# Fitting a nanobody to a TOBE domain-containing protein

The nanobody covers a patch of strands and loops on a TOBE domain-containing protein from Actinokineospora xionganensis. Valines, prolines and an alanine give this surface a nonpolar character, while charged side chains and backbone groups offer polar partners. Every structure and binding outcome here is a computer prediction, not a measurement.

Target sequence: AGFIGSPAMNLHAGTVAGDAVRLGGLDITLPRDTVAAIREQQLSTVTVGVRPESLTVVPSGAPDAFGVVVDLVEELGADALVHGHVAGENGDRLVIRVDGRTPPSLGQEVTVSVRDPEELHLFHPETGERLV

Starting nanobody: DVQLQESGGGSVQAGGSLTLSCTASGLDYKAYAMGWYRQAPGKERELIATIFYDGFTIYKDSVQGRFIITRDNTGDNTKSTVTLQMNRLKPEDTAVYYCNTFNTYSGKETWGQGTRVTVSS

Co-folded model of the target and the binder:
Amino acid sequence: AGFIGSPAMNLHAGTVAGDAVRLGGLDITLPRDTVAAIREQQLSTVTVGVRPESLTVVPSGAPDAFGVVVDLVEELGADALVHGHVAGENGDRLVIRVDGRTPPSLGQEVTVSVRDPEELHLFHPETGERLV
Amino acid sequence: DVQLQESGGGSVQAGGSLTLSCTASGLDYKAYAMGWYRQAPGKERELIATIFYDGFTIYKDSVQGRFIITRDNTGDNTKSTVTLQMNRLKPEDTAVYYCNTFNTYSGKETWGQGTRVTVSS
């Protein structure tokens, strides 16, 4: 059964490089258990999941962060869902959860980080089965 | 409107220490990160350190371990003071340092007037 009432998770194809996975043009170092699981199954790509609330808007120039251009703001009352795309050519779509009172403007570029790599969810690219 | 009061800075020999301070008022402090950028002549402004309400910090790699940012929200939910302790200063740290507030929801920023730091060999 699916999740009813939960925000959709951002799902992206990620390229595995050593102990990292690529998201938004950024290589994110993964926990050791996660790397071991990927290597056990000999995967070079994974599906990377991250919940909208696990993404944080950070100051421009922050390390380990990527740009997102705001396409649409979906106001939910106390919260808002910012729909955007990773800055650059063929940028992937993603959703960020922010406070609904002061969301960013349409067309604004915000800098976004995954504060804790443990909040990444990895799935087998073909079966969809959770890897850890 | 957010208002910033900056203090500290000055000149020091390499290896020395300086402390910068910045007080922001007129903000909902829970929504704001605060910190410093710096700009040396002929170079782009760069993020040095930032600290979020919950204590999460971001540092530029070259200052990590030498600079310590701390934040005090004591007593007033519309006022916040951040302090940047800069240790083991190097000539390449010479720059104008700008206090910055950053709304973590909207991405909007407010900038201080800047504080000169000079580190001589």
């Amino acid at each position: 059964a699916g999740f009813i009432g939960s925000p959709a998770m951002n799902l992206h194809a990620g390229t595995v490089a050593g102990d990292a996975v690529r998201l938004g043009g950024l290589d994110i170092t993964l926990p050791r258990d996660t790397v071991a699981a990927i290597r056990e199954q000999q995967l070079s790509t994974v599906t990377v999941g991250v919940r909208p609330e696990s993404l944080t808007v950070v100051p421009s120039g922050a390390p380990d962060a990527f740009g997102v251009v705001v396409d649409l703001v979906e106001e939910l009352g106390a919260d808002a869902l910012v729909h955007g795309h990773v800055a650059g050519e063929n940028g992937d779509r993603l959703v960020i959860r922010v406070d609904g009172r002061t969301p960013p403007s349409l067309g604004q570029e915000v800098t976004v980080s995954v504060r804790d790599p443990e909040e990444l969810h990895l799935f087998h690219p073909e079966t969809g089965e959770r890897l850890v | 409107d957010v208002q910033l009061q900056e203090s500290g800075g000055g000149s020091v020999q390499a290896g020395g220490s300086l402390t910068l301070s910045c007080t922001a008022s007129g903000l909902d402090y829970k929504a704001y990160a605060m910190g410093w950028y710096r700009q040396a002549p002929g170079k782009e402004r760069e993020l040095i350190a930032t600290i979020f309400y919950d204590g999460f910090t971001i540092y530029k790699d070259s200052v990590q371990g030498r600079f310590i940012i701390t934040r005090d929200n004591t007593g007033d939910n519309t006022k916040s003071t951040v302090t940047l302790q800069m240790n083991r200063l190097k000539p390449e740290d010479t720059a104008v340092y700008y206090c910055n507030t950053f709304n973590t929801y909207s991405g909007k920023e407010t900038w201080g007037q800047g504080t000169r730091v000079t580190v001589s060999s």

Residues are numbered sequentially along each chain, without an antibody numbering scheme. Initially, binder L47, T50, F52, I58 and F102 cover the target stretch from T56 to P63, and binder Y37 hydrogen-bonds to target S60. In CDR2, D54 and F56 meet target R115; in CDR3, Y105 and S106 reach target D99, T102 and Q108.

All mutations are in the binder. Each design is built on and compared with the incumbent, the best design so far.

## Design 1: I58W+F102Y

Problem: Evaluate how I58W+F102Y affects the starting nanobody.

Solution: It probably underperforms by a wide margin. Originally, binder I58 in CDR2 rests against target V58, A62 and P63, and binder F102 in CDR3 against target V57, V58 and P59. The mutant cannot be placed reliably. Extra bulk or a hydroxyl may suit this nonpolar patch poorly, and the starting design stays.

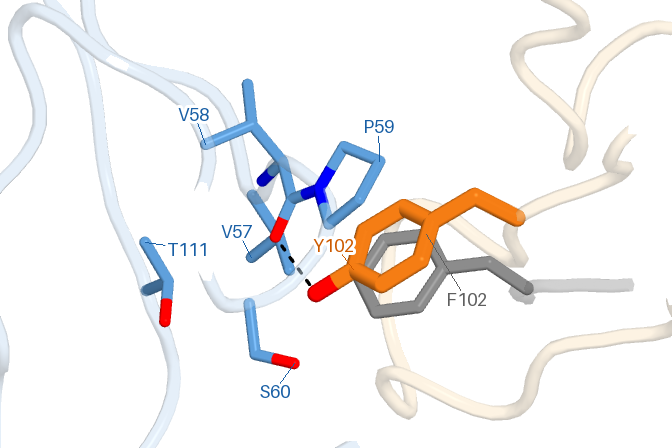
F102Y is shown with the old side chain gray, the new one orange, and target V57, V58, P59, S60 and T111 blue. These views use one predicted model apiece and draw its polar contacts as dashes; a bond that most other predictions lack is treated as absent in the text.

## Design 2: I58G+N103G

Problem: Does I58G+N103G bring about stronger binding than the incumbent's?

Solution: No, predicted binding weakens sharply. Glycine removes the nonpolar side chain of binder I58, along with that of N103 in CDR3, which only grazes target T102. No dependable complex emerges, so lost packing and looser loops are only plausible causes.

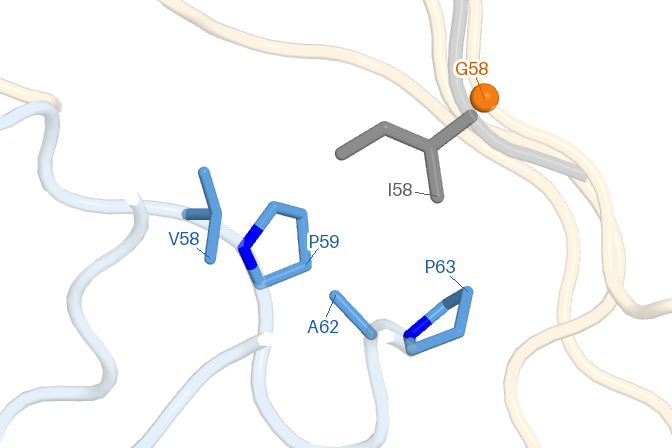
I58G is overlaid on the earlier design's pose, beside target V58, P59, A62 and P63.

## Design 3: D54E+F56L

Problem: Would the D54E+F56L variant bind less well than the incumbent?

Solution: Yes, it is predicted to bind far less well. Binder D54 forms a salt bridge with target R115, while binder F56 lies against the same arginine. The mutant's placement is uncertain. Although charge and hydrophobicity are retained, the acid's reach or the flat aromatic face may matter.

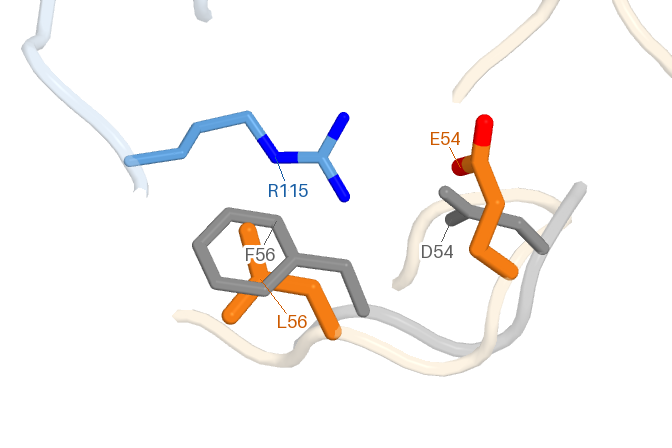
D54E+F56L is shown with target R115.

## Design 4: S106M+G107L

Problem: How does S106M+G107L look for binding?

Solution: Poor; modelled binding deteriorates. In CDR3, the backbone of S106 hydrogen-bonds to target Q108 and the backbone of target T102, whereas M106 merely leans on T102. Binder G107 scarcely reaches target Q108, but L107 contacts target V57, P104, Q108 and V110. The added packing apparently fails to repay the lost hydrogen bonds.

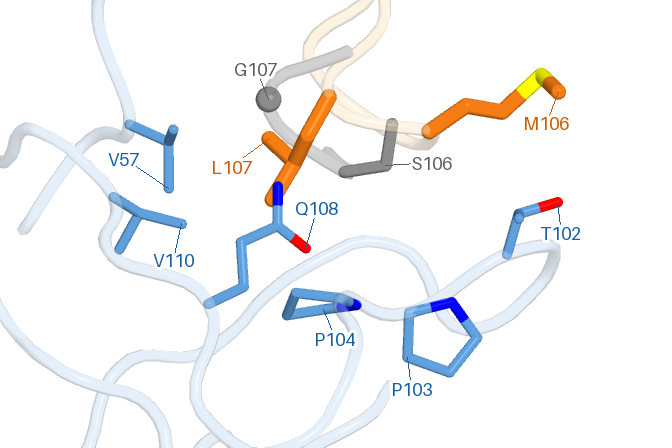
S106M+G107L appears beside target V57, T102, P104, Q108 and V110.

## Design 5: F56Q+G107I

Problem: Is binding preserved, improved, or reduced following F56Q+G107I?

Solution: Greatly reduced, by prediction. The binder gives up its ring against target R115 and replaces the glycine near target Q108 with a branched residue that allows less backbone freedom. Either could hurt, but there is no trustworthy pose to show how.

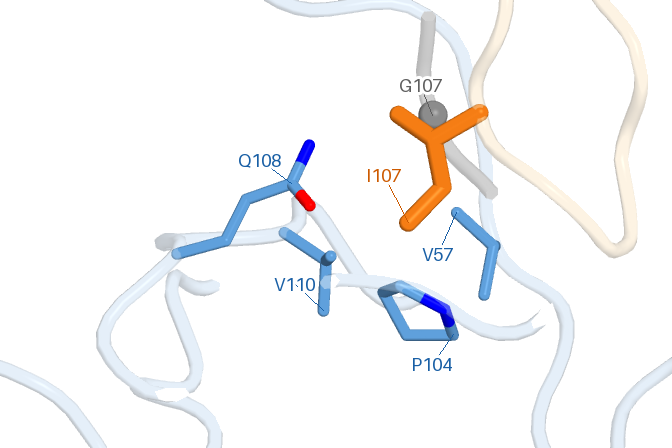
G107I is shown near target V57, P104, Q108 and V110.

## Design 6: F102L+T104I

Problem: Classify the effect of F102L+T104I on affinity: enhancing, neutral, or detrimental?

Solution: Strongly enhancing, as computed, and this design becomes the incumbent. Binder L102 covers target V57, V58 and P59 just as phenylalanine does, and binder I104, like threonine, only brushes target V57. Binder Y105 gains contact with target V98.

These modest changes do not readily explain so large a gain. Leucine may fit the valine and proline surface more comfortably, or isoleucine may help shape CDR3, but neither mutation is tested alone.

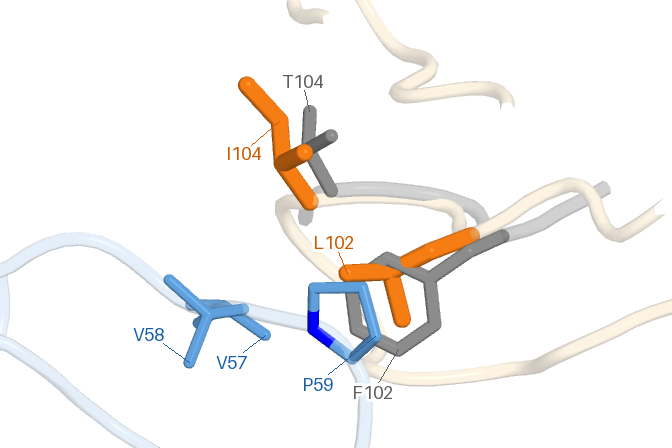
F102L+T104I is shown with target V57, V58 and P59.

## Design 7: S106T+G107V

Problem: Evaluate how S106T+G107V affects the new incumbent.

Solution: It probably underperforms. Binder T106 touches target D99 and T102 but lacks serine's backbone hydrogen bonds, while V107 turns glycine's glancing contacts into packing against target V57, P104 and V110. Binder I104 settles onto target V57, and binder Y105 trades contact with target V98 for a backbone bond to D99. As in design 4, larger residues here seem to disturb a useful backbone arrangement.

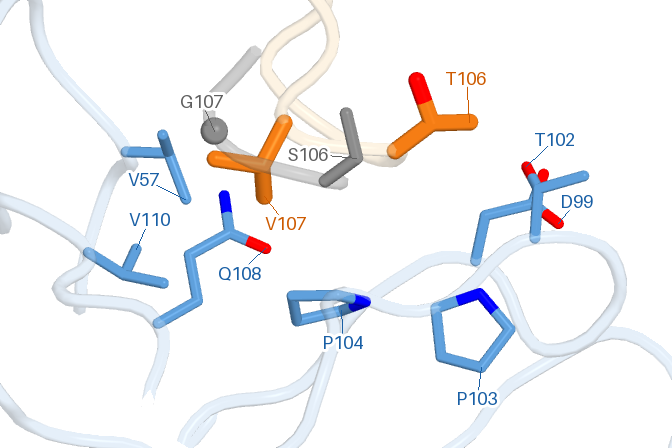
S106T+G107V appears with target V57, D99, T102, P104, Q108 and V110.

## Design 8: D54S+Y105T

Problem: Does D54S+Y105T bring about stronger binding than the incumbent's?

Solution: No, binding is expected to weaken greatly. Binder S54 hardly reaches target R115, so the salt bridge disappears, and binder F52 leaves target T56. Binder T105 keeps tyrosine's contacts with target V98 and D99 and adds a hydrogen bond to target T102. The CDR2 losses are therefore the likelier cause.

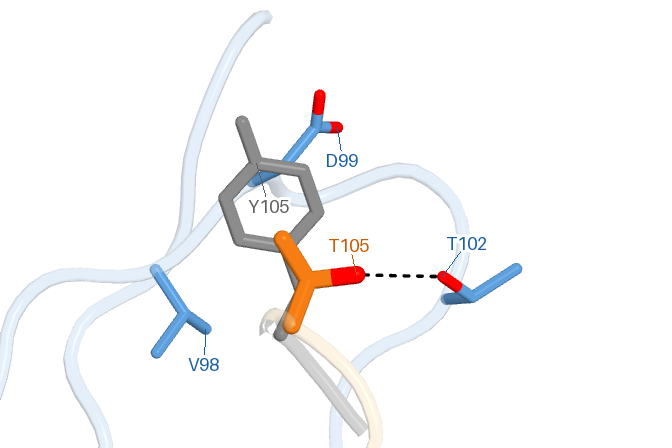
Y105T is shown beside target V98, D99 and T102.

## Design 9: Y59L+N100L

Problem: Would the Y59L+N100L variant bind less well than the incumbent?

Solution: No, it is predicted to bind about as well, and the incumbent stays. In CDR2, Y59L removes a faint contact with target P63. In CDR3, N100 has no steady partner, whereas L100 reaches target P59. Binder E109 also gains a hydrogen bond to the backbone of target S60. Extra contacts do not guarantee a better design.

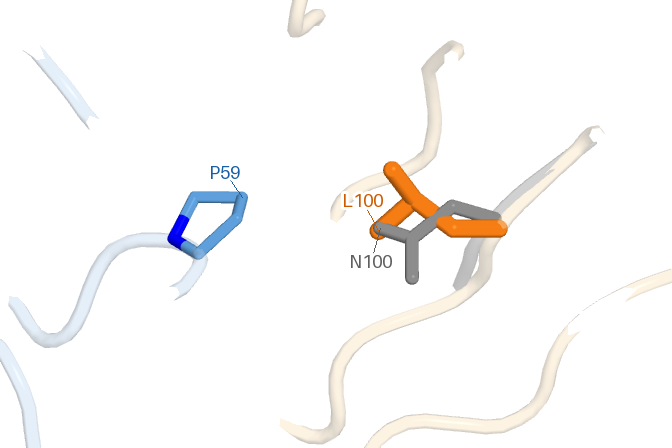
N100L is shown with target P59.

## Design 10: L102Y+I104L

Problem: How does L102Y+I104L look for binding?

Solution: Very poor; computed binding deteriorates steeply. Binder Y102 retains only target P59, while L104 goes beyond isoleucine's light touch to occupy target V57 and V58. Binder Y105 gains target T102, but binder Y37 loses a hydrogen bond to target S60, binder L47 leaves target P59, and binder S106 loses its backbone bond to target T102. A poor local fit may be shifting the wider interface.

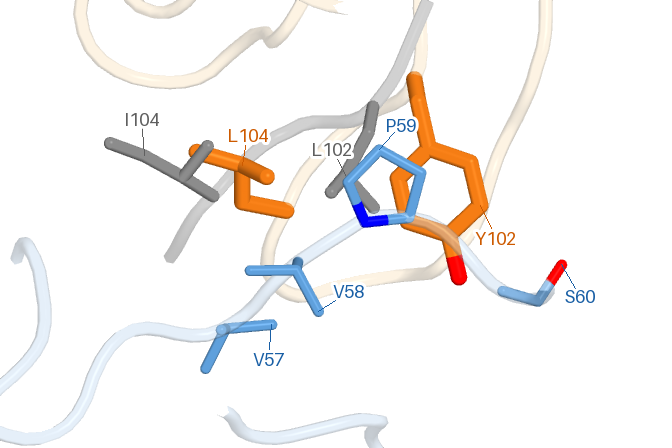
L102Y+I104L appears beside target V57, V58, P59 and S60.

## Design 11: Y29K+Y105H

Problem: Is binding preserved, improved, or reduced following Y29K+Y105H?

Solution: Improved, according to the prediction, so both mutations join F102L+T104I in the incumbent. Binder H105 keeps tyrosine's packing against target V98 and D99 and adds a hydrogen bond to the D99 backbone. This compact polar ring plausibly explains the gain. Position 29 in CDR1 has no steady target contact before or after, though an indirect contribution from lysine remains possible.

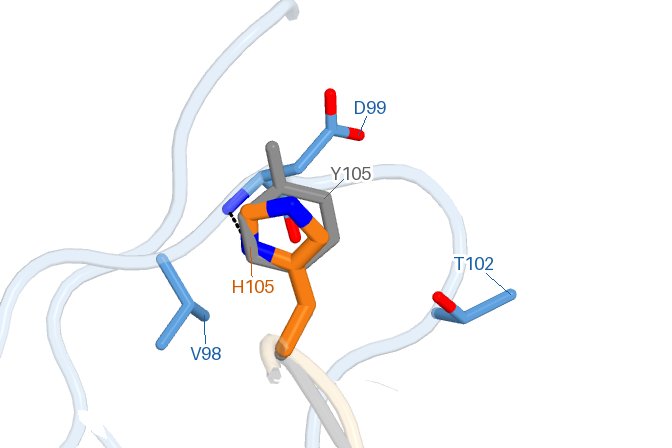
Y105H is shown with target V98, D99 and T102.

## Design 12: F56Y+Y59S

Problem: Classify the effect of F56Y+Y59S on affinity: enhancing, neutral, or detrimental?

Solution: Neutral, as modelled, and neither mutation is kept. Binder Y56 lies against target R115 as phenylalanine does, consistent with arginine's liking for aromatic rings. Binder S59, like the tyrosine it replaces, only skims target P63.

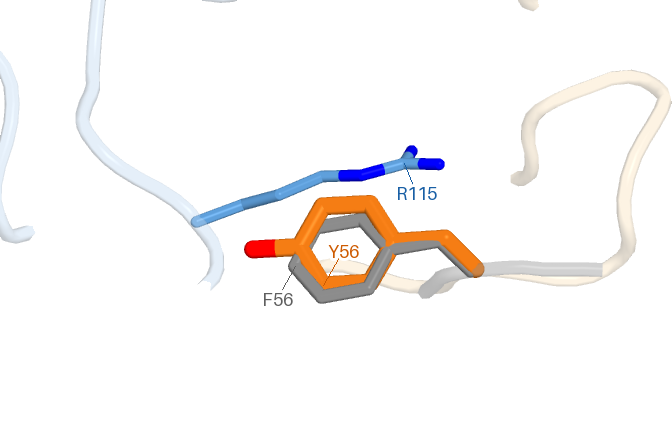
F56Y is shown beside target R115.

## Design 13: D54V+Y59L

Problem: Evaluate how D54V+Y59L affects this binder compared with the incumbent.

Solution: It probably underperforms. Binder V54 loses the salt bridge to target R115, binder L59 loses the faint touch on target P63, and binder I58 slips off target A62. Because Y59L also occurs in the neutral design 9, the missing acid is the stronger suspect.

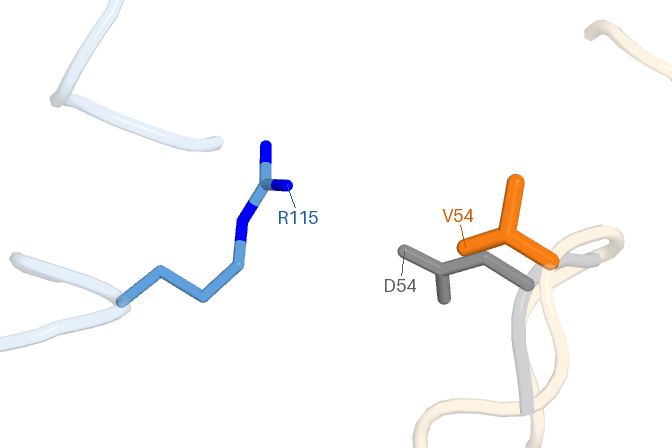
D54V appears with target R115.

## Design 14: L102F+H105Y

Problem: Does L102F+H105Y bring about stronger binding than the incumbent's?

Solution: No, predicted binding becomes much weaker. Both positions revert to their starting residues. Binder F102 still covers target V57, V58 and P59, and binder Y105 still meets target V98 and D99, but the hydrogen bond to the D99 backbone vanishes. Binder K29 and I104 remain, so the drop points to the value of L102, H105 or both.

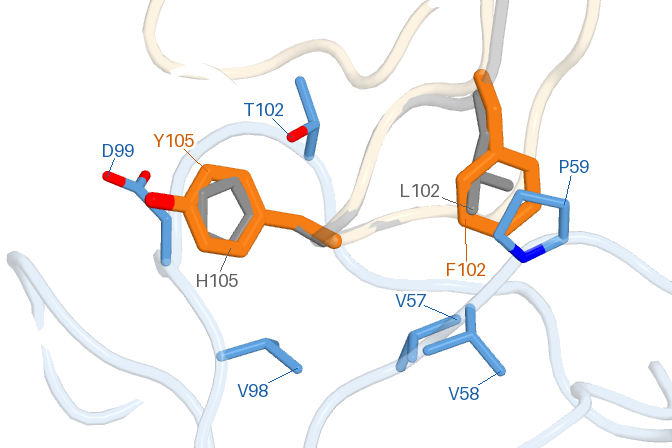
L102F+H105Y is shown with target V57, V58, P59, V98, D99 and T102.

## Design 15: L102P+I104S

Problem: Would the L102P+I104S variant bind less well than the incumbent?

Solution: Yes, far less well in the prediction. The nanobody adopts a different pose. Binder P102 abandons target V57, V58 and P59 for faint contacts with target D71, L72 and L106, while binder S104 loses isoleucine's light touch on target V57 and V98. Proline's rigid backbone or the loss of nonpolar surface may unseat CDR3.

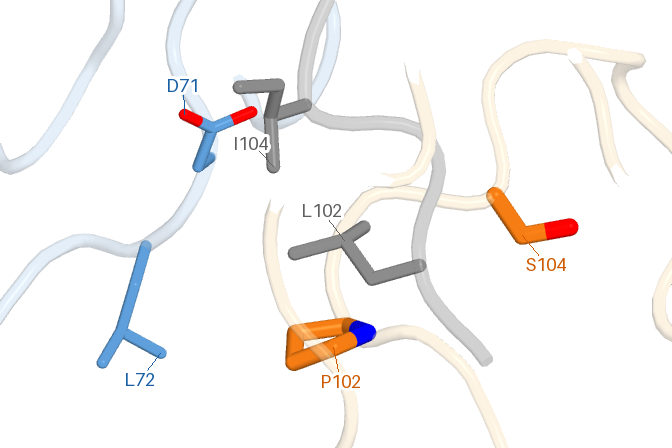
L102P+I104S is shown near target D71 and L72, with the old binder overlaid on the new pose.

## The resulting nanobody

The best overall is design 11, carrying Y29K+F102L+T104I+Y105H. It is predicted to bind far better than the start. Its confidently modelled interface also includes a salt bridge from binder D28 to target R101 and a hydrogen bond from binder E109 to target S60.

Final sequence: DVQLQESGGGSVQAGGSLTLSCTASGLDKKAYAMGWYRQAPGKERELIATIFYDGFTIYKDSVQGRFIITRDNTGDNTKSTVTLQMNRLKPEDTAVYYCNTLNIHSGKETWGQGTRVTVSS

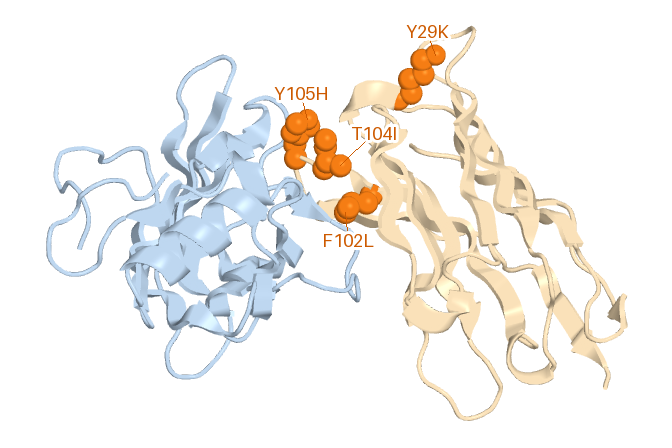
The final complex shows the target in pale blue and the binder in pale orange, with side chains that differ from the start as orange spheres.

## What this target wants from a binder

The predictions favor nonpolar cover for the target stretch from T56 to P63: leucine at binder 102, supported by L47, T50, F52 and I58, with Y37 hydrogen-bonding to target S60. Binder I104 accompanies the large gain, though its share is unknown.

At target R115, they favor aspartate at binder 54 and an aromatic ring at 56. Along target V98 to Q108, they favor histidine at binder 105, which both packs and hydrogen-bonds, followed by small S106 and G107, which appear to preserve backbone pairing. Binder 59 seems tolerant of change.

Since every mutation comes paired, warnings about single residues are inferences. The predictions disfavor replacing binder D54, losing the ring at 56, putting glycine or tryptophan at 58, placing an aromatic residue or proline at 102, and enlarging 106 and 107 to gain packing at the expense of backbone hydrogen bonds.